Student: A phenylalanine on one of the target's helices marks this site, which also takes in several strands and loops. The target is a GIY-YIG domain-containing protein from the Patescibacteria group: MHPCLYVLKSLKNGRFYIGSTSDLERRLKEHFGNKSKYTRETGPYKIVFSQIYETLHEARRAEKWLKSLKDRSFIVRIIQSGRLEKKF

The starting design is a 94-residue minibinder: MESLLEKLLRIILRVQGLDDDEMIKELVRILDSKDPEKLLEFMKRVPKEQIEFIYSAVYNAVMSSGDKAAIEALKKFLEIAKKAGYGKYFEDFQ

In silico complex, binder last:
């Protein structure tokens, strides 16, 4: 179990989904298994970013902060670099 | 015994319906070799519709591993893949 921040990209419309979880496999199974109405209608998805944190609290703060930016170009930059350098 | 790279690779591929043990073992060997040409030859054998999903798993596993040599090999892979006409499958990671 590794707390992490993750970003998915819709192959249908190109939108990013930002999330955090203490169990990446379970969460991705939920997204890719079409268990939510949103992911059924906007899928398929691919994972384009993931980053492990020491605690779920840190991962949750990272998720909230990244969502608050509403900045697609910043998301593209961390995908390309593979890291979000800000501490939480 | 399974590395963080192999664990992440299996997790991501399994949830996308691409969890083939022999494929994953070969892919891990290629990634451990740090040989971008071997990775390109592997991707050329993958069904076209699967390439970007497999690469997405590879990219995330390598970047999460923190292995600087593996990261560097992956950057070299992107360069040769683009020259070979495979760039469209990897646009999100360039």

Tutor: All the structures and changes in binding here are predicted, not measured. Each mutant is compared with the parent, the best design so far.

Student: On binder helix 1, Val15 rests against the target's Leu28, Lys29 and Phe32, and Gln16 meets that same phenylalanine. Does V15W/Q16M compromise predicted binding?

Tutor: Yes, it does. No reliable pose emerges, and we cannot tell which replacement is responsible.

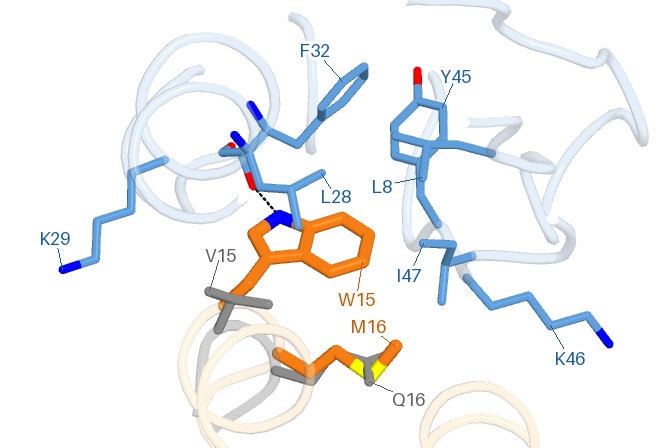
V15W/Q16M near the target's Leu28, Lys29 and Phe32, with old side chains gray, new ones orange and target residues blue. These views use one predicted model apiece and draw its polar contacts as dashes; the discussion ignores those that don't recur across predictions.

Student: Ser56, on binder helix 4, touches the target's Lys46 and hydrogen-bonds to its Ile47 backbone. If we changed it along with Val15, in V15Q/S56V, should we expect improvement?

Tutor: No, expect a steep decline, with the binder's placement uncertain. Glutamine brings polarity to a greasy patch and valine lacks serine's hydroxyl, so either could contribute.

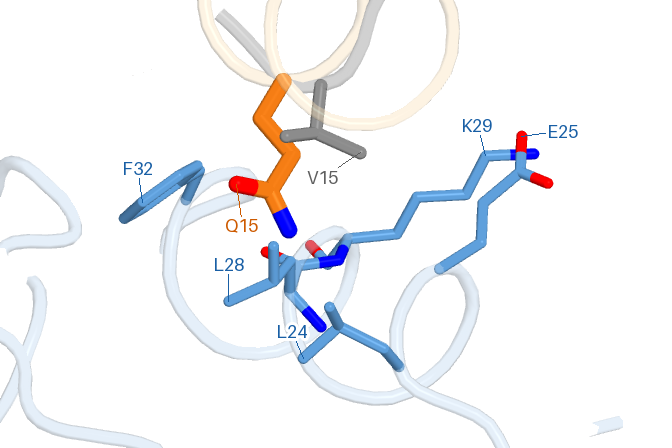
V15Q laid onto the parent's pose, near the target's Leu28, Lys29 and Phe32.

Student: Asp92, in the binder's closing loop, forms salt bridges with the target's Lys9 and Lys46. Is predicted binding preserved in D92I?

Tutor: No, it's reduced. The pose is unresolved, but isoleucine cannot pair with those lysines, which is the likely cost.

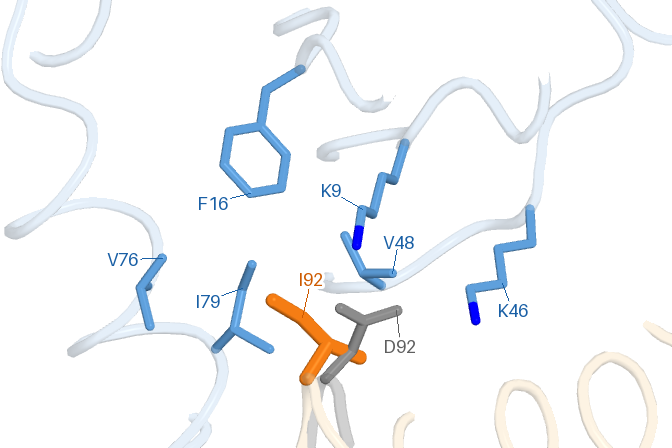
D92I near the target's Lys9, Lys46 and Val48.

Student: Leu4 on binder helix 1 grazes the target's His2 and Ile52, while binder loop residue Phe93 lies against the target's Val48 and Ile79. Is L4I/F93E expected to enhance or reduce affinity?

Tutor: It's expected to reduce it greatly, with no dependable pose. A carboxylate facing hydrophobic side chains is a plausible cause, though the replacements aren't separated.

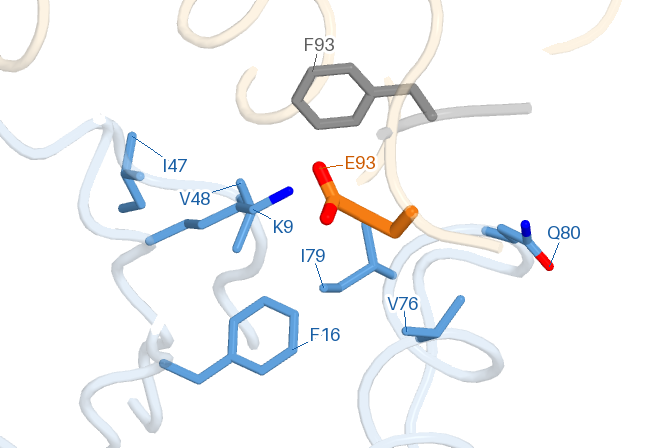
F93E laid onto the parent's pose, near the target's Val48 and Ile79.

Student: Ile11 on binder helix 1 leans on the target's Glu25, and Phe53 on helix 4 meets the target's Leu11 and Lys46. Does I11W/F53L compromise modelled binding?

Tutor: Yes, severely, and the arrangement of the complex is unclear. Added bulk at one position or a lost ring at the other could spoil the fit.

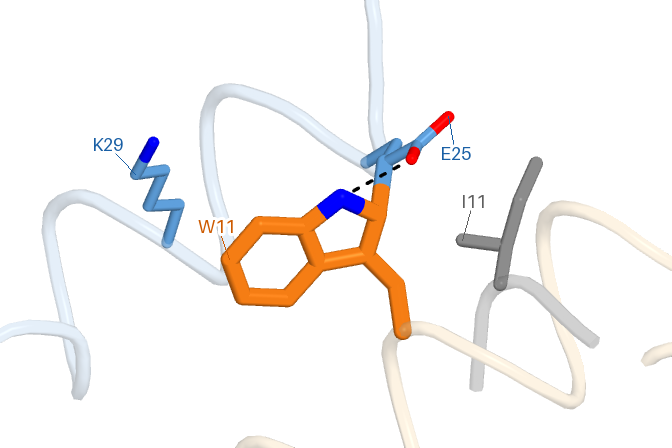
I11W beside the target's Glu25 and Lys29.

Student: If we introduced I11S alone, shrinking the side chain against the target's Glu25, should the binder improve?

Tutor: No, expect a decline. Its contacts can't be read reliably, but serine probably offers too little nonpolar surface to the glutamate's carbon stem.

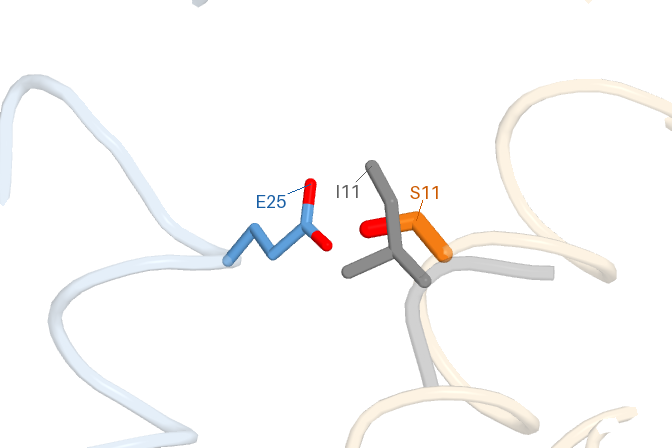
I11S laid onto the parent's pose, beside the target's Glu25.

Student: Arg14 on binder helix 1 makes a salt bridge with that glutamate. Is predicted binding preserved in R14D?

Tutor: No, it's reduced, and no pose is convincing. Aspartate presumably turns an attraction into a repulsion.

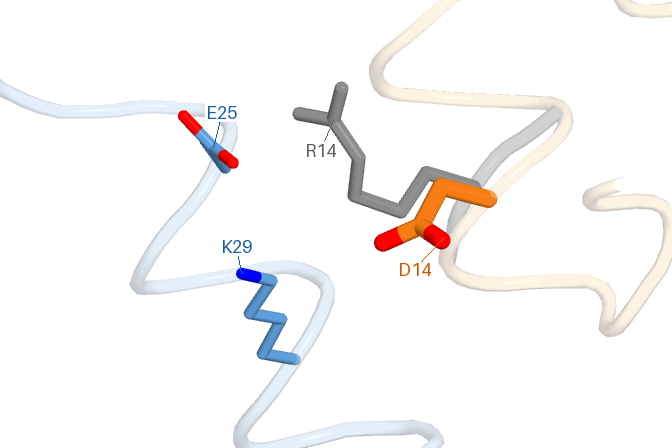
R14D near the target's Glu25 and Lys29.

Student: Asn60 on binder helix 4 nestles against a target strand, hydrogen-bonding to the backbone of Ile47, Phe49 and Ser50 and to the Ser50 side chain. Should N60Y enhance or reduce affinity?

Tutor: It's expected to reduce it. The geometry is uncertain, but tyrosine is unlikely to mimic a compact amide that both donates and accepts hydrogen bonds along a strand.

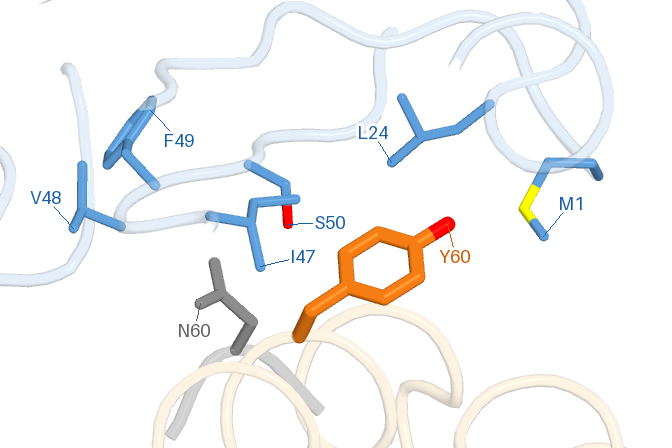
N60Y beside the target's Ile47, Phe49 and Ser50.

Student: Ile12 on binder helix 1 sits against the target's Ile47. Does I12N compromise predicted binding?

Tutor: Yes, by a lot, leaving no trustworthy pose. Asparagine is roughly similar in size but polar, which suggests this contact needs to be hydrophobic.

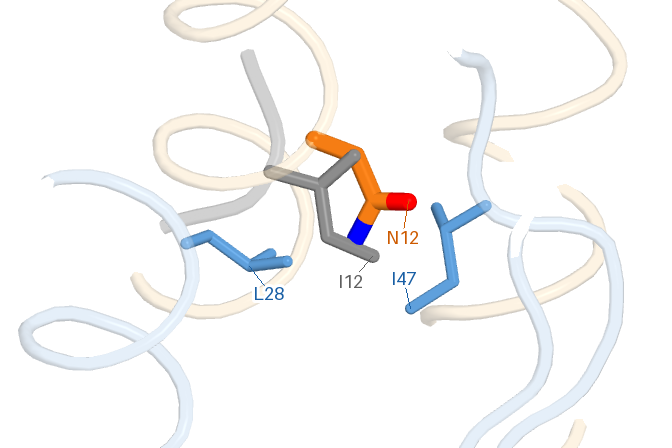
I12N near the target's Leu28 and Ile47.

Student: The binder's Ser56 bonds to the target's Ile47 backbone, and its terminal Gln94 bonds through its own backbone to the target's Gln80. Should we expect S56V/Q94K to improve things?

Tutor: No, expect a large decline, with an unsettled pose. Lysine could keep a backbone bond, so suspicion falls on the lost hydroxyl. Both mutants containing S56V fare badly, although neither isolates it.

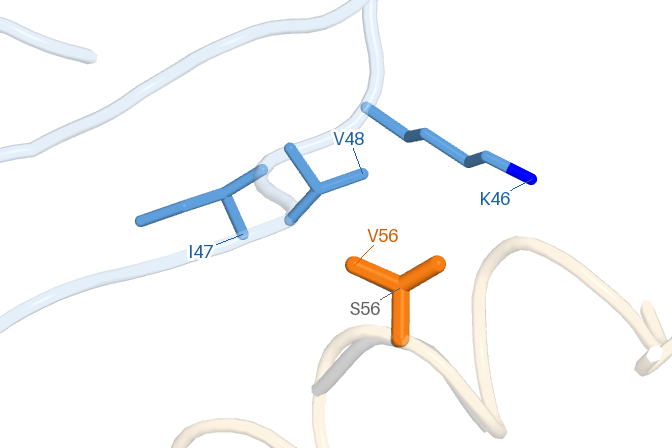
S56V laid onto the parent's pose, beside the target's Lys46, Ile47 and Val48.

Student: Lys7 on binder helix 1 has no lasting contact with the target. Is predicted binding preserved in K7E?

Tutor: Preserved and improved, so this mutant becomes the parent. Glu7 just brushes the target's His2, binder Leu4 now packs against that histidine, and binder Val15 reaches the target's Glu25. A negative charge may suit the histidine's surroundings better.

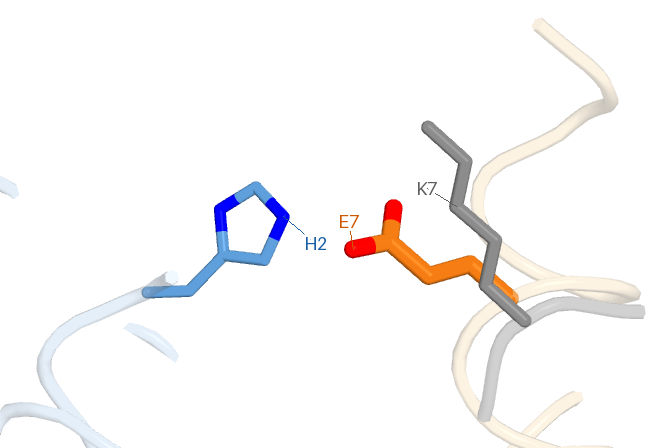
K7E beside the target's His2.

Student: Ala70 on binder helix 5 also lacks a steady target contact. Is A70K expected to enhance or reduce affinity?

Tutor: It's expected to enhance it, and it is carried forward. Lys70 doesn't engage the target either, though binder Arg14 gains packing against the target's Glu25. The contacts don't really explain the gain.

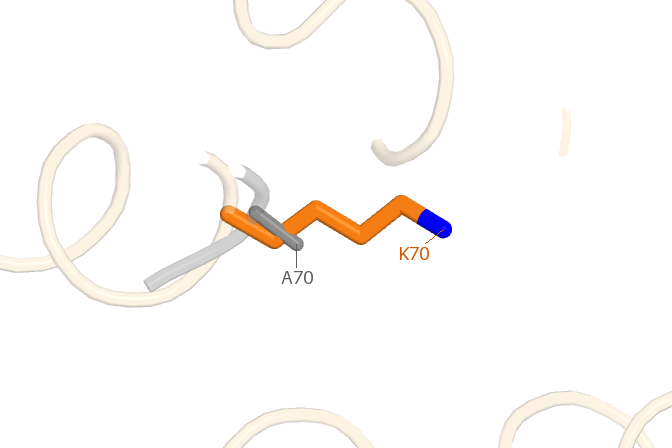
A70K, with no target residue close enough to be drawn.

Student: On binder helix 4, Tyr59 hydrogen-bonds to the backbone of the target's Ile79 and Gln80, and Ser64 now only skims the target's Ser50. Does Y59R/S64N compromise binding?

Tutor: No, it's a large predicted improvement, and the new parent. Arg59 keeps tyrosine's backbone partners. Asn64 bonds to the target's Ser50 side chain and its Ser50 and Ile52 backbone, and packs against Ile52, as binder Leu8 now does. Binder Val15 loses the target's Glu25, and binder Asn60 its bond to the target's Phe49. The amide's hold on the strand may explain the gain, but the replacements come together.

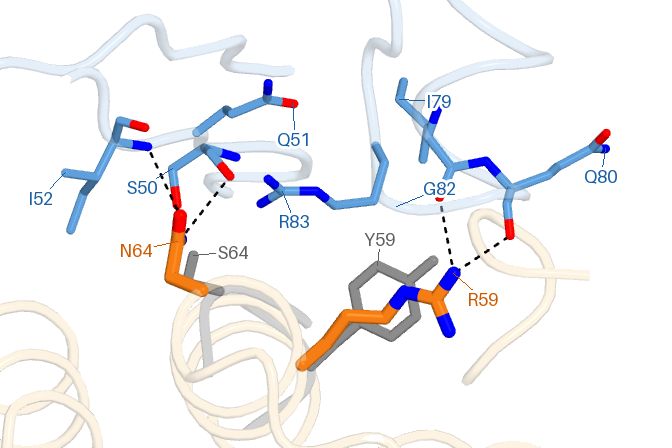
Y59R/S64N with the target's Ser50, Ile52, Ile79 and Gln80.

Student: If we introduced N64D, replacing that amide beside the target's Ser50 and Ile52, should the binder improve?

Tutor: No, expect a sharp decline. Asp64 still touches both and bonds to the serine side chain, but its backbone bonds vanish. Among other shifts, binder Leu8 loses the target's Ile52. Aspartate has nearly the same shape, so asparagine's ability to donate hydrogen bonds, or its neutrality, probably matters.

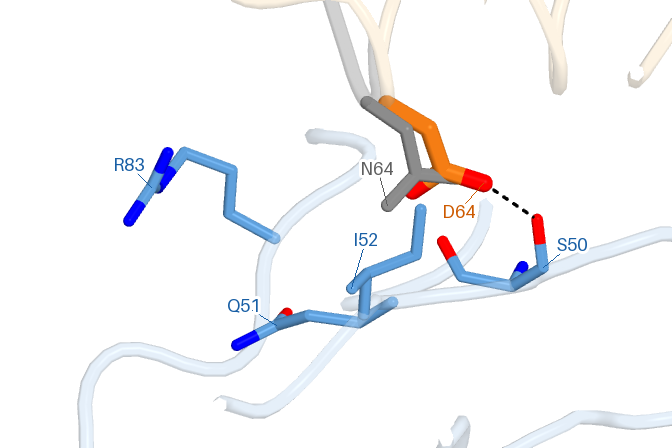
N64D beside the target's Ser50, Gln51 and Ile52.

Student: Leu8 on binder helix 1 rests on the target's Ile52. Is modelled binding preserved in L8Y?

Tutor: No, it's reduced. Tyr8 keeps that contact, reaches the target's Leu24 and bonds to its Ser50, but binder Asn60 stops packing against the target's Phe49. The larger ring may disturb the fit along the strand.

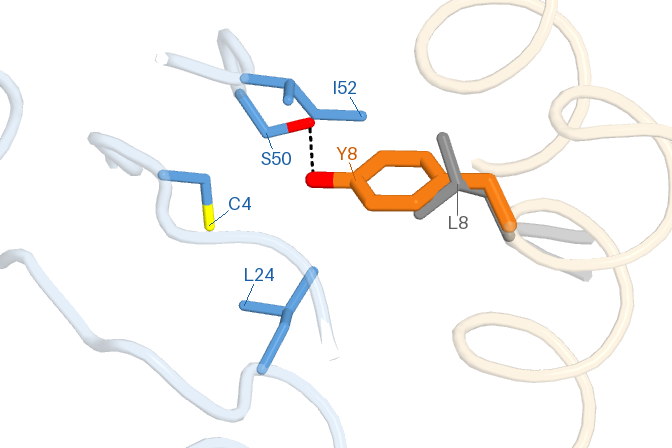
L8Y among the target's Leu24, Ser50 and Ile52.

Student: Glu52 on binder helix 4 now lightly touches the target's Leu11 and Lys46, while binder Asp92 pairs with the target's Lys9 and Lys46. Should E52K/D92N enhance or reduce affinity?

Tutor: It's expected to reduce it. Lys52 keeps the faint contacts, while Asn92 trades the salt bridges for a hydrogen bond to the target's Lys9. Lost charge pairing would agree with D92I, though the added lysine could contribute.

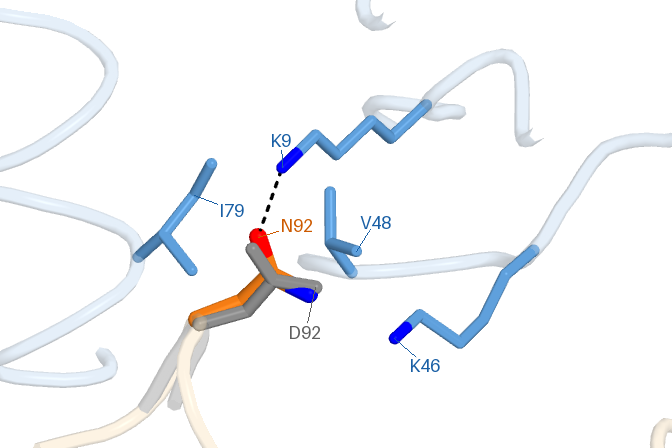
D92N near the target's Lys9 and Lys46.

Student: Does E52G, removing the binder side chain that grazes the target's Leu11 and Lys46, compromise predicted binding?

Tutor: No, it roughly matches the parent, which stays. Gly52 still skims the target's Lys46, and binder Leu8 loses the target's Ile52. The glutamate seems dispensable, pointing toward D92N as the previous mutant's problem.

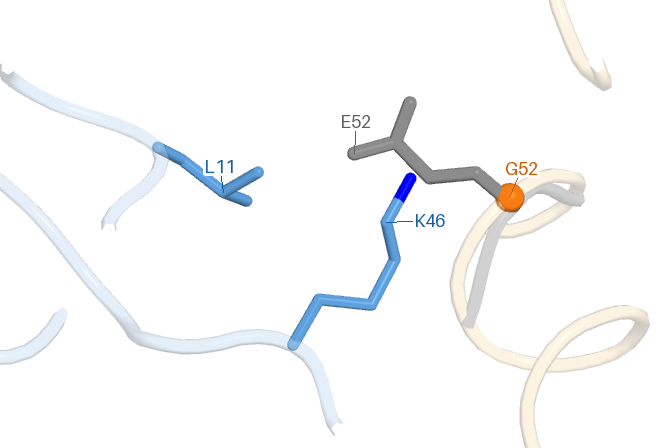
E52G near the target's Leu11 and Lys46.

Student: Phe53 on binder helix 4 lies against the target's Leu11. Is predicted binding preserved in F53I?

Tutor: No, it's reduced. Ile53 makes no stable contact. Binder Ser56 and Asn60 lose packing against the target's Lys46 and Ile47, respectively, although binder Val15 regains the target's Glu25. The shorter, branched side chain probably lacks the ring's reach.

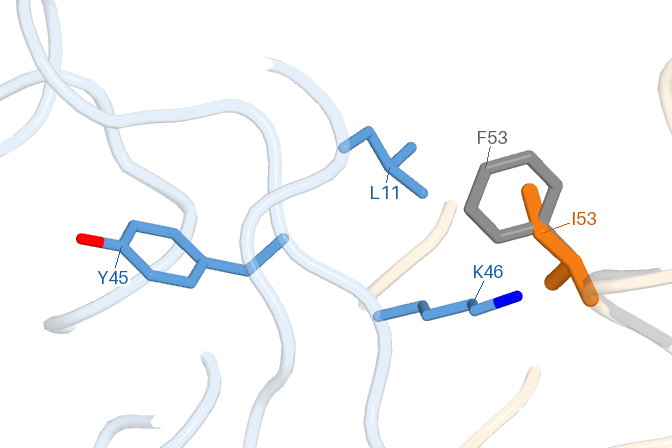
F53I near the target's Leu11, Tyr45 and Lys46.

Student: Binder Val15 still meets the target's Leu28, Lys29 and Phe32. Is predicted binding preserved with V15W alone?

Tutor: Yes, essentially preserved, and the parent is kept. Trp15 contacts the target's Leu8, Leu28, Phe32, Tyr45 and Ile47, and bonds to the backbone of Leu28 and Phe32. Binder Ile11 and Ser56 gain packing too. Lost contacts with the target's Lys29, and between binder Leu8 and the target's Ile52, may offset this. Since tryptophan fits, the decline with V15W/Q16M may reflect the methionine or the different parent.

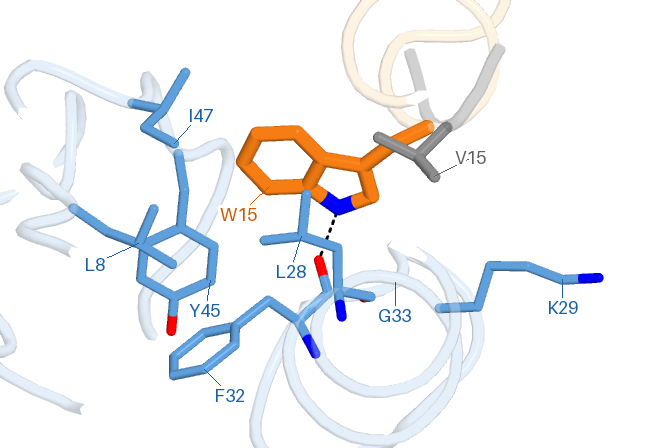
V15W among the target's Leu8, Leu28, Phe32, Tyr45 and Ile47.

Student: Which design comes out best overall?

Tutor: The one carrying K7E/Y59R/S64N/A70K. It has a confidently modelled interface and is predicted to bind far better than the start: MESLLEELLRIILRVQGLDDDEMIKELVRILDSKDPEKLLEFMKRVPKEQIEFIYSAVRNAVMNSGDKAKIEALKKFLEIAKKAGYGKYFEDFQ

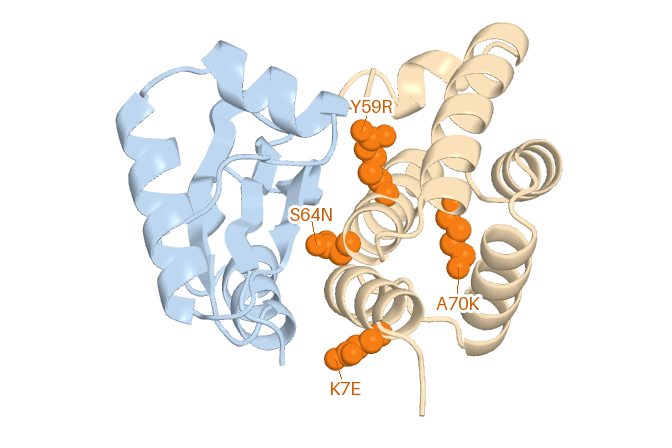
The whole final complex, with the target pale blue, the binder pale orange and the side chains that differ from the start as orange spheres.

Student: So what does this target want from a binder?

Tutor: The predictions favor compact, neutral hydrogen-bonding groups along the target's Ile47 to Ile52 strand: asparagine at binder positions 60 and 64, and probably serine at 56. Around them they favor hydrophobic side chains, namely the binder's Leu8, Ile11, Ile12, Phe53 and probably Phe93, with valine or tryptophan at 15 facing the target's Phe32.

They also favor complementary charges, with binder Arg14 against the target's Glu25 and binder Asp92 against the target's Lys9 and Lys46. The binder's Glu7 and Lys70 help for less clear reasons, while its Arg59 is never assessed alone.

They disfavor reversing or removing the salt-bridging charges, making the hydrophobic contacts polar, shortening binder residue 53 to isoleucine, and placing aspartate at 64 or tyrosine at 8 or 60 against the strand.